# Mutating a minibinder against a Sphingobacteriaceae HD domain-containing protein

Target sequence: MHFHNLSHTQYVVNAVTEIGFKCKISDLEMVIVQTAAWFHDTGYCYAYLGHEDNSIGIAATFLKQVDAAASFTNDILACIEATKMPQAPQTLLQQIMCDADMFHLADDDYPAYAERLRSEWDLVLNQRYTDEQWGKTNLNMLIQHKYFTDFGKTELQEHKLANIDMLLR

Starting binder sequence: MSKEEAKELEKKLFEKMEEFTEEELEELKNIAADFLEDLKENKKRMEEKGEDFDEEAVEYLIEFLKRLVKKIKEIIERR

A model of the two together, with the target as the first chain:
């Protein structure tokens, strides 16, 4: 997978760490959201569409074997669930996970991430775009997306707007 | 989910890793090692603060990541 690969997993784990720190979450909350980020793409091993449900199943298999209160496991699974499109996170941790999953929209290197996603869709979904069609699809994805955390709404949004401006030139 | 189901899933994931390139295995090893260190540090901080947390689940994740790193090293050495 050109976009959803091991580098993307590390990227998202690093992103939840940064956003979580800026949101001043507890050490337990950090473990929860980092674990969610680590598992969130594992479902791509089974199917590209619906991967979040596969990731939830994998995480549940590993975590529920532990004889402990289910709240830790359930919080992790809820963070993965929240990344399904359209994103509608209910808690701060879910918001952190969602913003981290879309962190690349605010990255200075966004065009490279966009091209990797385009290549993946061509290869995996047989969805081929002209440059013009991709430009419109890419721009629409950026415009429709909204960050949820205070850090996302301020810092990440500012950088995302710079990327939108660059695409409009 | 039972302990037997978790062991079978782990076995399948480790078998899948045999298909990874050496570059992919190195990358996964680095990712797992970084997460392992973060978990250890967070566990230590929670213990020092006397915080109530799911110790069994956190320890399981730590041990799983150790097994994952060890397995990756074994695969690389065989190649």

All structures and changes in binding described here were predicted by computer, not measured in the lab.

## p.Asn42Leu

The p.Asn42Leu variant was predicted to bind far tighter than the starting design. Asn42, on the binder's second helix, had packed against target Val31 alone, whereas leucine also reached Asp27 and Met30. A nonpolar side chain probably suited the greasy methionine and valine better than an amide, which is costly to bury without hydrogen bonds. This variant became the parent sequence.

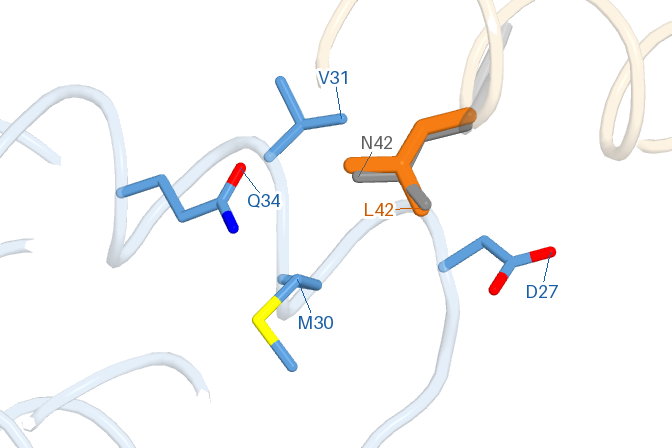
The p.Asn42Leu site, with the old side chain gray, the new one orange, and target Asp27, Met30, Val31 and Gln34 blue. The close-ups each come from a single predicted structure, whose polar contacts are dashed; the discussion ignores those that don't recur across predictions.

## p.Ala6Asn, p.Leu13Met and p.Tyr60Phe

Introducing p.Ala6Asn, p.Leu13Met and p.Tyr60Phe sharply lowered predicted binding. In the binder's first helix, Asn6 still met target Thr61 and Gln65, and Met13 still met target Phe62. In the third, Phe60 kept target Phe62 and Val66 but, lacking tyrosine's hydroxyl, lost Gln65. Poorer packing around Gln65 may have contributed, though no single mutation could be blamed. All three were dropped.

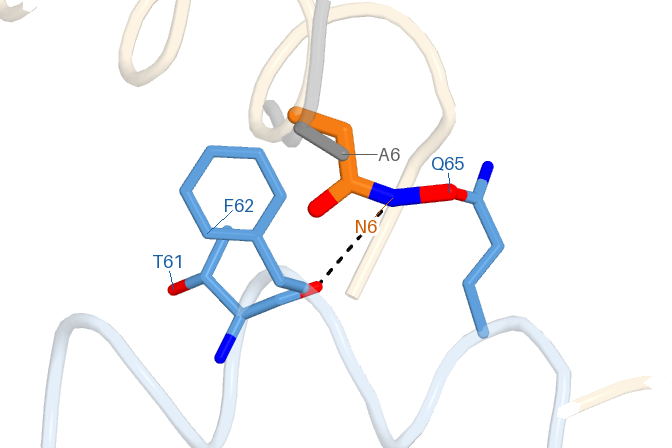
The p.Ala6Asn site beside target Thr61, Phe62 and Gln65.

## p.Phe35Met, p.Arg45Glu and p.Leu65Ile

The computed effect of p.Phe35Met, p.Arg45Glu and p.Leu65Ile on binding was strongly negative, and the parent sequence stayed. Binder Phe35 and Leu65 had both rested on target Trp38, while binder Arg45 had formed a salt bridge with target Asp27. Disturbed packing and repulsion between acids were plausible causes, but the variant could not be placed reliably on the target, so its contacts were unknown.

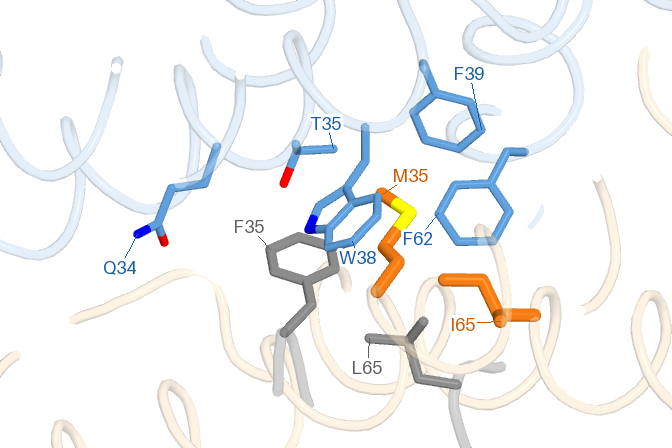
The p.Phe35Met and p.Leu65Ile sites with target Gln34, Thr35, Trp38, Phe39 and Phe62.

## p.Glu22Asp, p.Ile31Val and p.Ala32Thr

With p.Glu22Asp, p.Ile31Val and p.Ala32Thr, the variant was predicted to outperform the parent sequence as a binder. Binder Thr32 kept alanine's packing against target Trp38 and added a hydrogen bond to it. Binder residue 31 exchanged target Leu6, Gln10 and Trp38 for Tyr11, while residue 22 had no lasting contact in either form. Elsewhere, binder Lys16 and Phe20 gained target Tyr48, and Phe20 also gained Cys45, although a hydrogen bond to target Ser7 disappeared.

Threonine offers both a methyl for packing and a hydroxyl that can pair with tryptophan's ring NH. That made it an attractive explanation, but it was never tested alone. All three mutations entered the parent sequence.

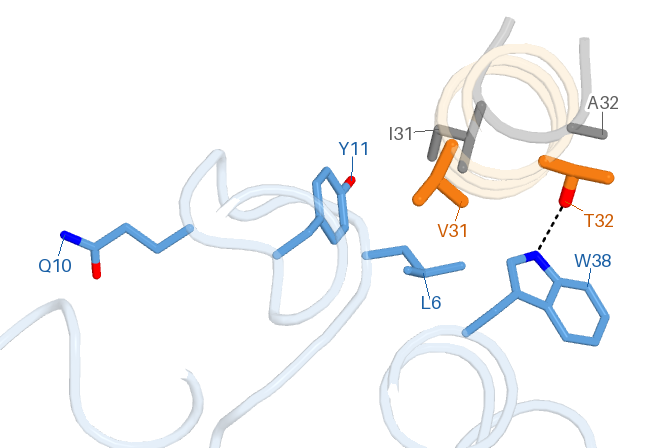
The p.Ile31Val and p.Ala32Thr sites with target Leu6, Gln10, Tyr11 and Trp38.

## p.Lys16Glu

For p.Lys16Glu, predicted affinity was similar to that of the parent sequence. Binder Lys16 had lain against target Tyr48, whereas glutamate only grazed target Tyr46. Tolerance of a charge reversal suggested that the lysine contributed little. The mutation was not kept.

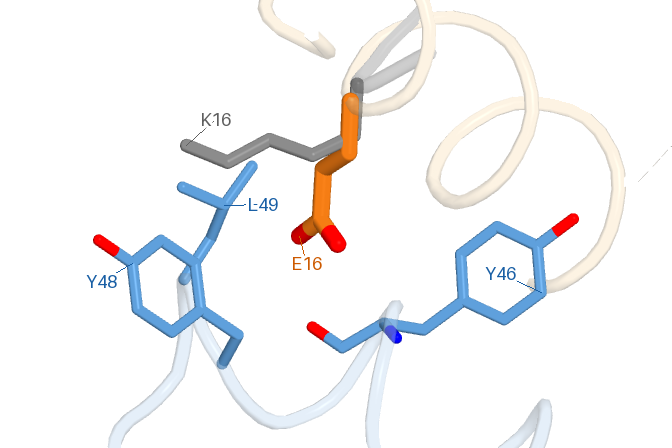
The p.Lys16Glu site near target Tyr46, Tyr48 and Leu49.

## p.Glu51Gln

The p.Glu51Gln mutation left the binder's modelled hold as it was. Glu51, in a binder loop, had sat near the like charge of target Asp27, and neutral glutamine merely brushed Asp27 and Leu28. Any repulsion was perhaps already screened by water. The parent sequence was retained.

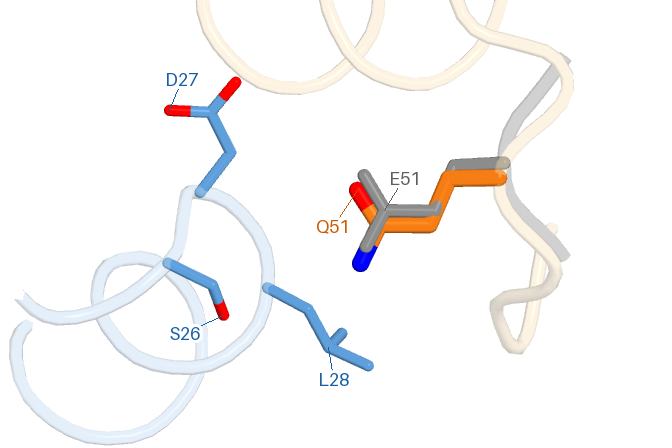
The p.Glu51Gln site near target Ser26, Asp27 and Leu28.

## p.Leu9Val

The p.Leu9Val variant and the parent sequence were predicted to bind about equally. The shorter side chain on the binder's first helix lost target Thr61 but kept Ile58 and Phe62, and those hydrophobic contacts apparently sufficed. Leucine stayed.

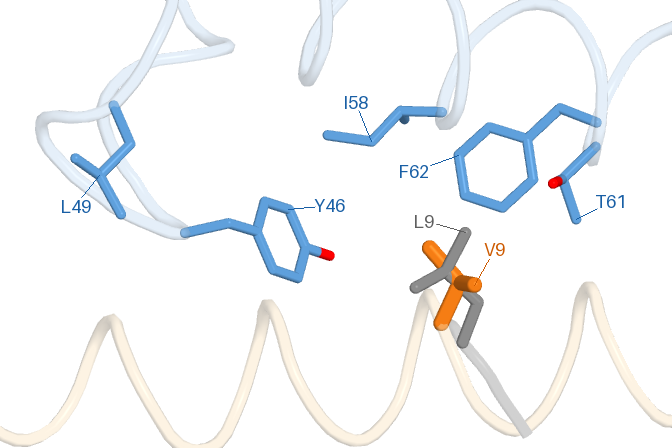
The p.Leu9Val site with target Ile58, Thr61 and Phe62.

## p.Leu13Val, p.Glu24Asp and p.Leu39Tyr

Introducing p.Leu13Val, p.Glu24Asp and p.Leu39Tyr greatly reduced predicted binding, and none was kept. Binder Leu13 had contacted target Tyr46, Glu24 had skimmed target Tyr44, and Leu39 had packed against target Val31. A bulky tyrosine might have crowded that last site, but no dependable bound structure emerged to show which change mattered.

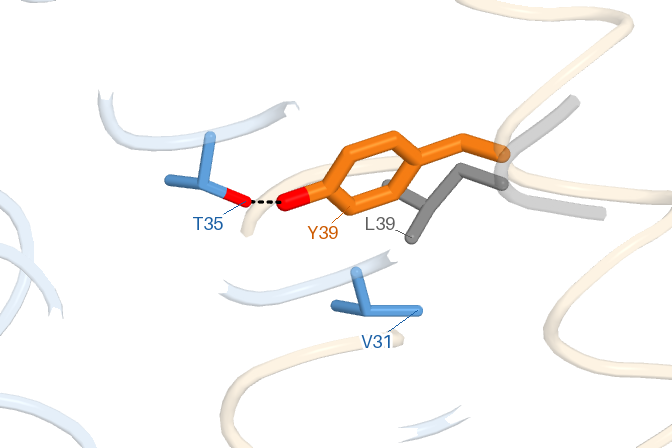
The p.Leu39Tyr site beside target Val31 and Thr35.

## p.Ala6Glu

The effect of p.Ala6Glu on predicted binding was strongly negative. Binder Ala6 had nestled against target Phe62 and Gln65, and glutamate kept only Gln65. Farther along, binder Phe20 left target Cys45 and Tyr48 for Leu6. A long, charged side chain seemed to fit poorly where a methyl had sat, possibly shifting the first helix. Alanine was retained.

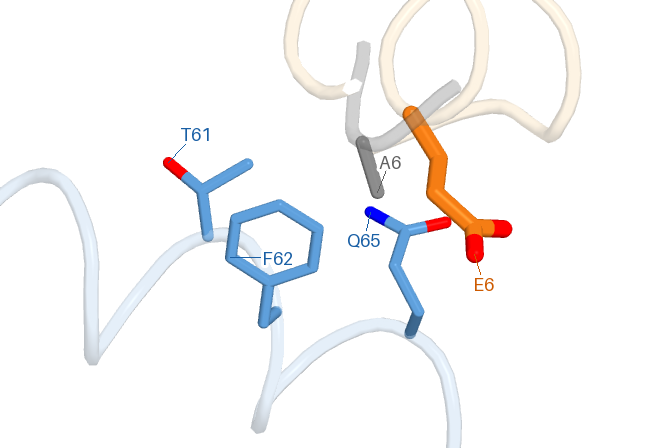
The p.Ala6Glu site beside target Thr61, Phe62 and Gln65.

## p.Ser2Gly, p.Glu5Asp and p.Phe53Trp

With p.Ser2Gly, p.Glu5Asp and p.Phe53Trp, the variant roughly matched the parent sequence in predicted binding. Before and after, these binder positions made only glancing contact with target Gln65, Thr61 and Leu28, respectively, so they probably had little to gain or lose. None was carried forward.

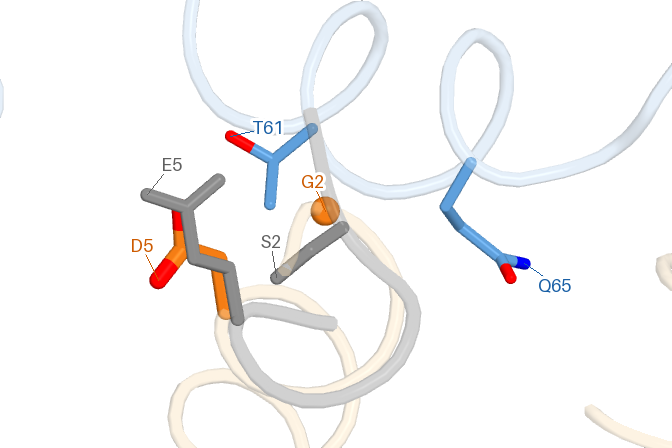
The p.Ser2Gly and p.Glu5Asp sites near target Thr61 and Gln65.

## p.Leu42Val, p.Arg45Glu and p.Asp54Glu

For p.Leu42Val, p.Arg45Glu and p.Asp54Glu together, predicted affinity was far lower, and the parent sequence stood. The mutations shortened binder Leu42 and again replaced the salt-bridge partner of target Asp27 with an acid. They also lengthened binder Asp54, a loop residue that had touched target Ala68 and Phe72 and hydrogen-bonded to the backbone of Ala69. Any of these could have hurt, and the modelled complex was too uncertain to distinguish them.

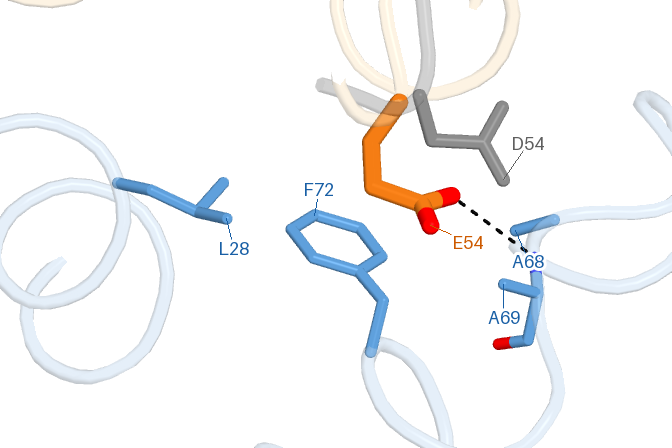
The p.Asp54Glu site with target Leu28, Ala68, Ala69 and Phe72.

## p.Val31Ile

The p.Val31Ile mutation left the binder's predicted grip essentially unchanged. Both side chains packed against target Tyr11. Because this restored the starting residue, it suggested that the earlier gain owed more to p.Ala32Thr or p.Glu22Asp, of which only the threonine steadily contacted the target. Valine stayed.

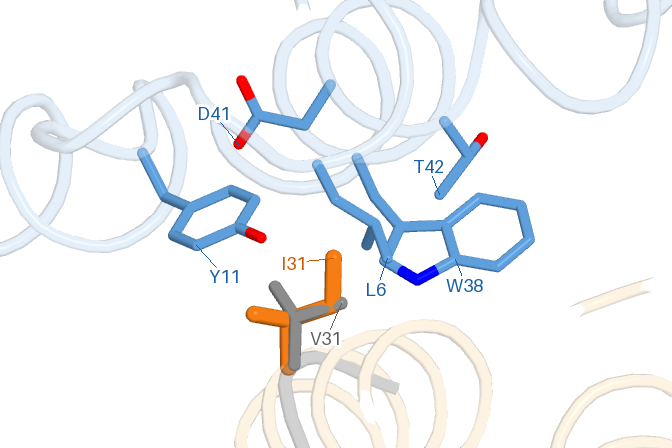
The p.Val31Ile site with target Leu6, Tyr11 and Trp38.

## p.Lys16Phe

The p.Lys16Phe variant was expected to bind about as tightly as the parent sequence. The ring kept target Tyr48 and added Leu49, while binder Phe20 lost Tyr48. With lysine, glutamate and phenylalanine all faring alike, binder position 16 appeared permissive. The mutation was not adopted.

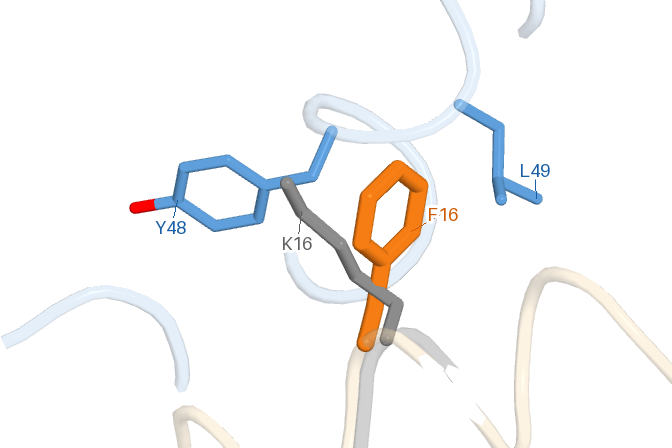
The p.Lys16Phe site beside target Tyr48 and Leu49.

## p.Val31Asp, p.Asp54Val and p.Leu65Phe

Introducing p.Val31Asp, p.Asp54Val and p.Leu65Phe cut predicted binding steeply, and all were discarded. They put a charge where the binder had packed against target Tyr11, removed the carboxylate near the backbone of target Ala69, and added bulk beside target Trp38. Each was a possible cause, but without a trustworthy bound arrangement, the contacts could not settle it.

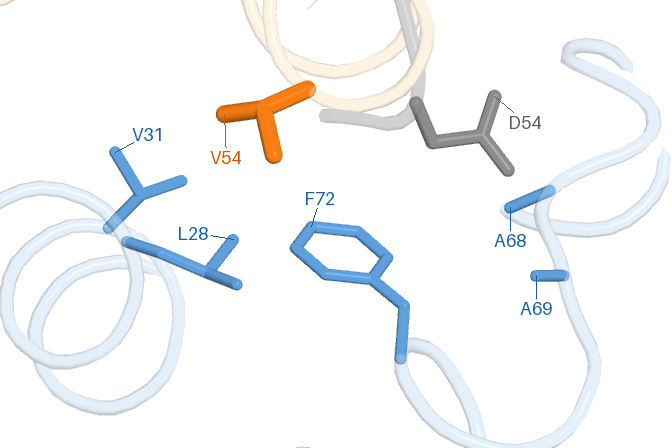
The p.Asp54Val site with target Ala68, Ala69 and Phe72.

## p.Leu13Met, p.Phe35Val and p.Glu56Leu

The computed effect of p.Leu13Met, p.Phe35Val and p.Glu56Leu on binding was neutral. Binder Met13 kept target Tyr46 and added Phe62, while binder Leu56 had only faint contact with target Val66, against which glutamate had packed. Binder Val35 gave up target Gln34 and Thr35 but held Trp38 and gained Val13. An aromatic ring at position 35 thus seemed dispensable, at least in this company. The parent sequence was unchanged.

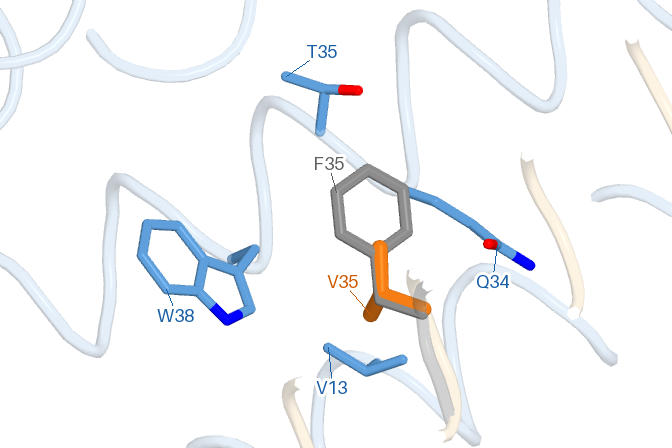
The p.Phe35Val site with target Val13, Gln34, Thr35 and Trp38.

## p.Glu27Asn, p.Leu28Asn and p.Phe35Asp

Against p.Glu27Asn, p.Leu28Asn and p.Phe35Asp, the parent sequence remained by far the better predicted binder and was kept. Binder Glu27 had only brushed the target, but Leu28 had packed against target Thr42 and Cys45, and Phe35 against target Trp38. Making both hydrophobic residues polar probably undermined that packing, although no reliable complex was available to confirm it.

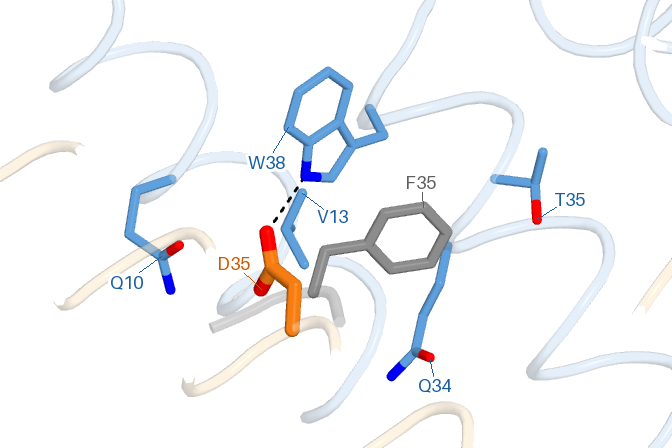
The p.Phe35Asp site with target Gln34, Thr35 and Trp38.

## The final design

The best design combined p.Glu22Asp, p.Ile31Val, p.Ala32Thr and p.Asn42Leu. It was predicted to bind far better than the starting design, and its interface was modelled with confidence.

Final binder sequence: MSKEEAKELEKKLFEKMEEFTDEELEELKNVTADFLEDLKELKKRMEEKGEDFDEEAVEYLIEFLKRLVKKIKEIIERR

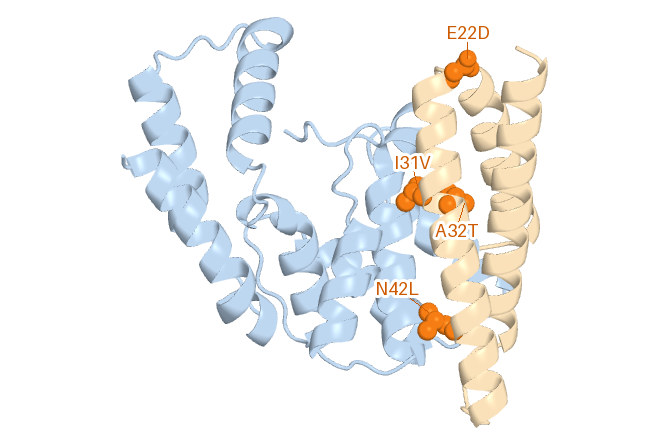
The whole final complex, with the target pale blue, the binder pale orange and the side chains that differ from the start as orange spheres.

## What the predictions favored

The clearest preferences came from single mutations. The predictions favored hydrophobic leucine at binder position 42, against target Met30 and Val31, and small alanine over glutamate at position 6, against target Phe62 and Gln65.

Combined mutations gave less direct evidence. Around target Trp38, they pointed to threonine at binder position 32, a nonpolar residue at 35 and leucine at 65. They also supported keeping binder Arg45 opposite target Asp27, binder Asp54 by the backbone of target Ala69, binder Tyr60 against target Gln65, and the binder's leucines at 28 and 39.

Binder positions 2, 5, 16, 51 and 53 tolerated the changes tried, and 9 and 31 accepted similar aliphatic residues, all without predicted gain. The predictions argued against glutamate at binder position 6 and, more tentatively, against an acid at 45, polar residues at 28, 31 or 35, and extra bulk at 39 or 65.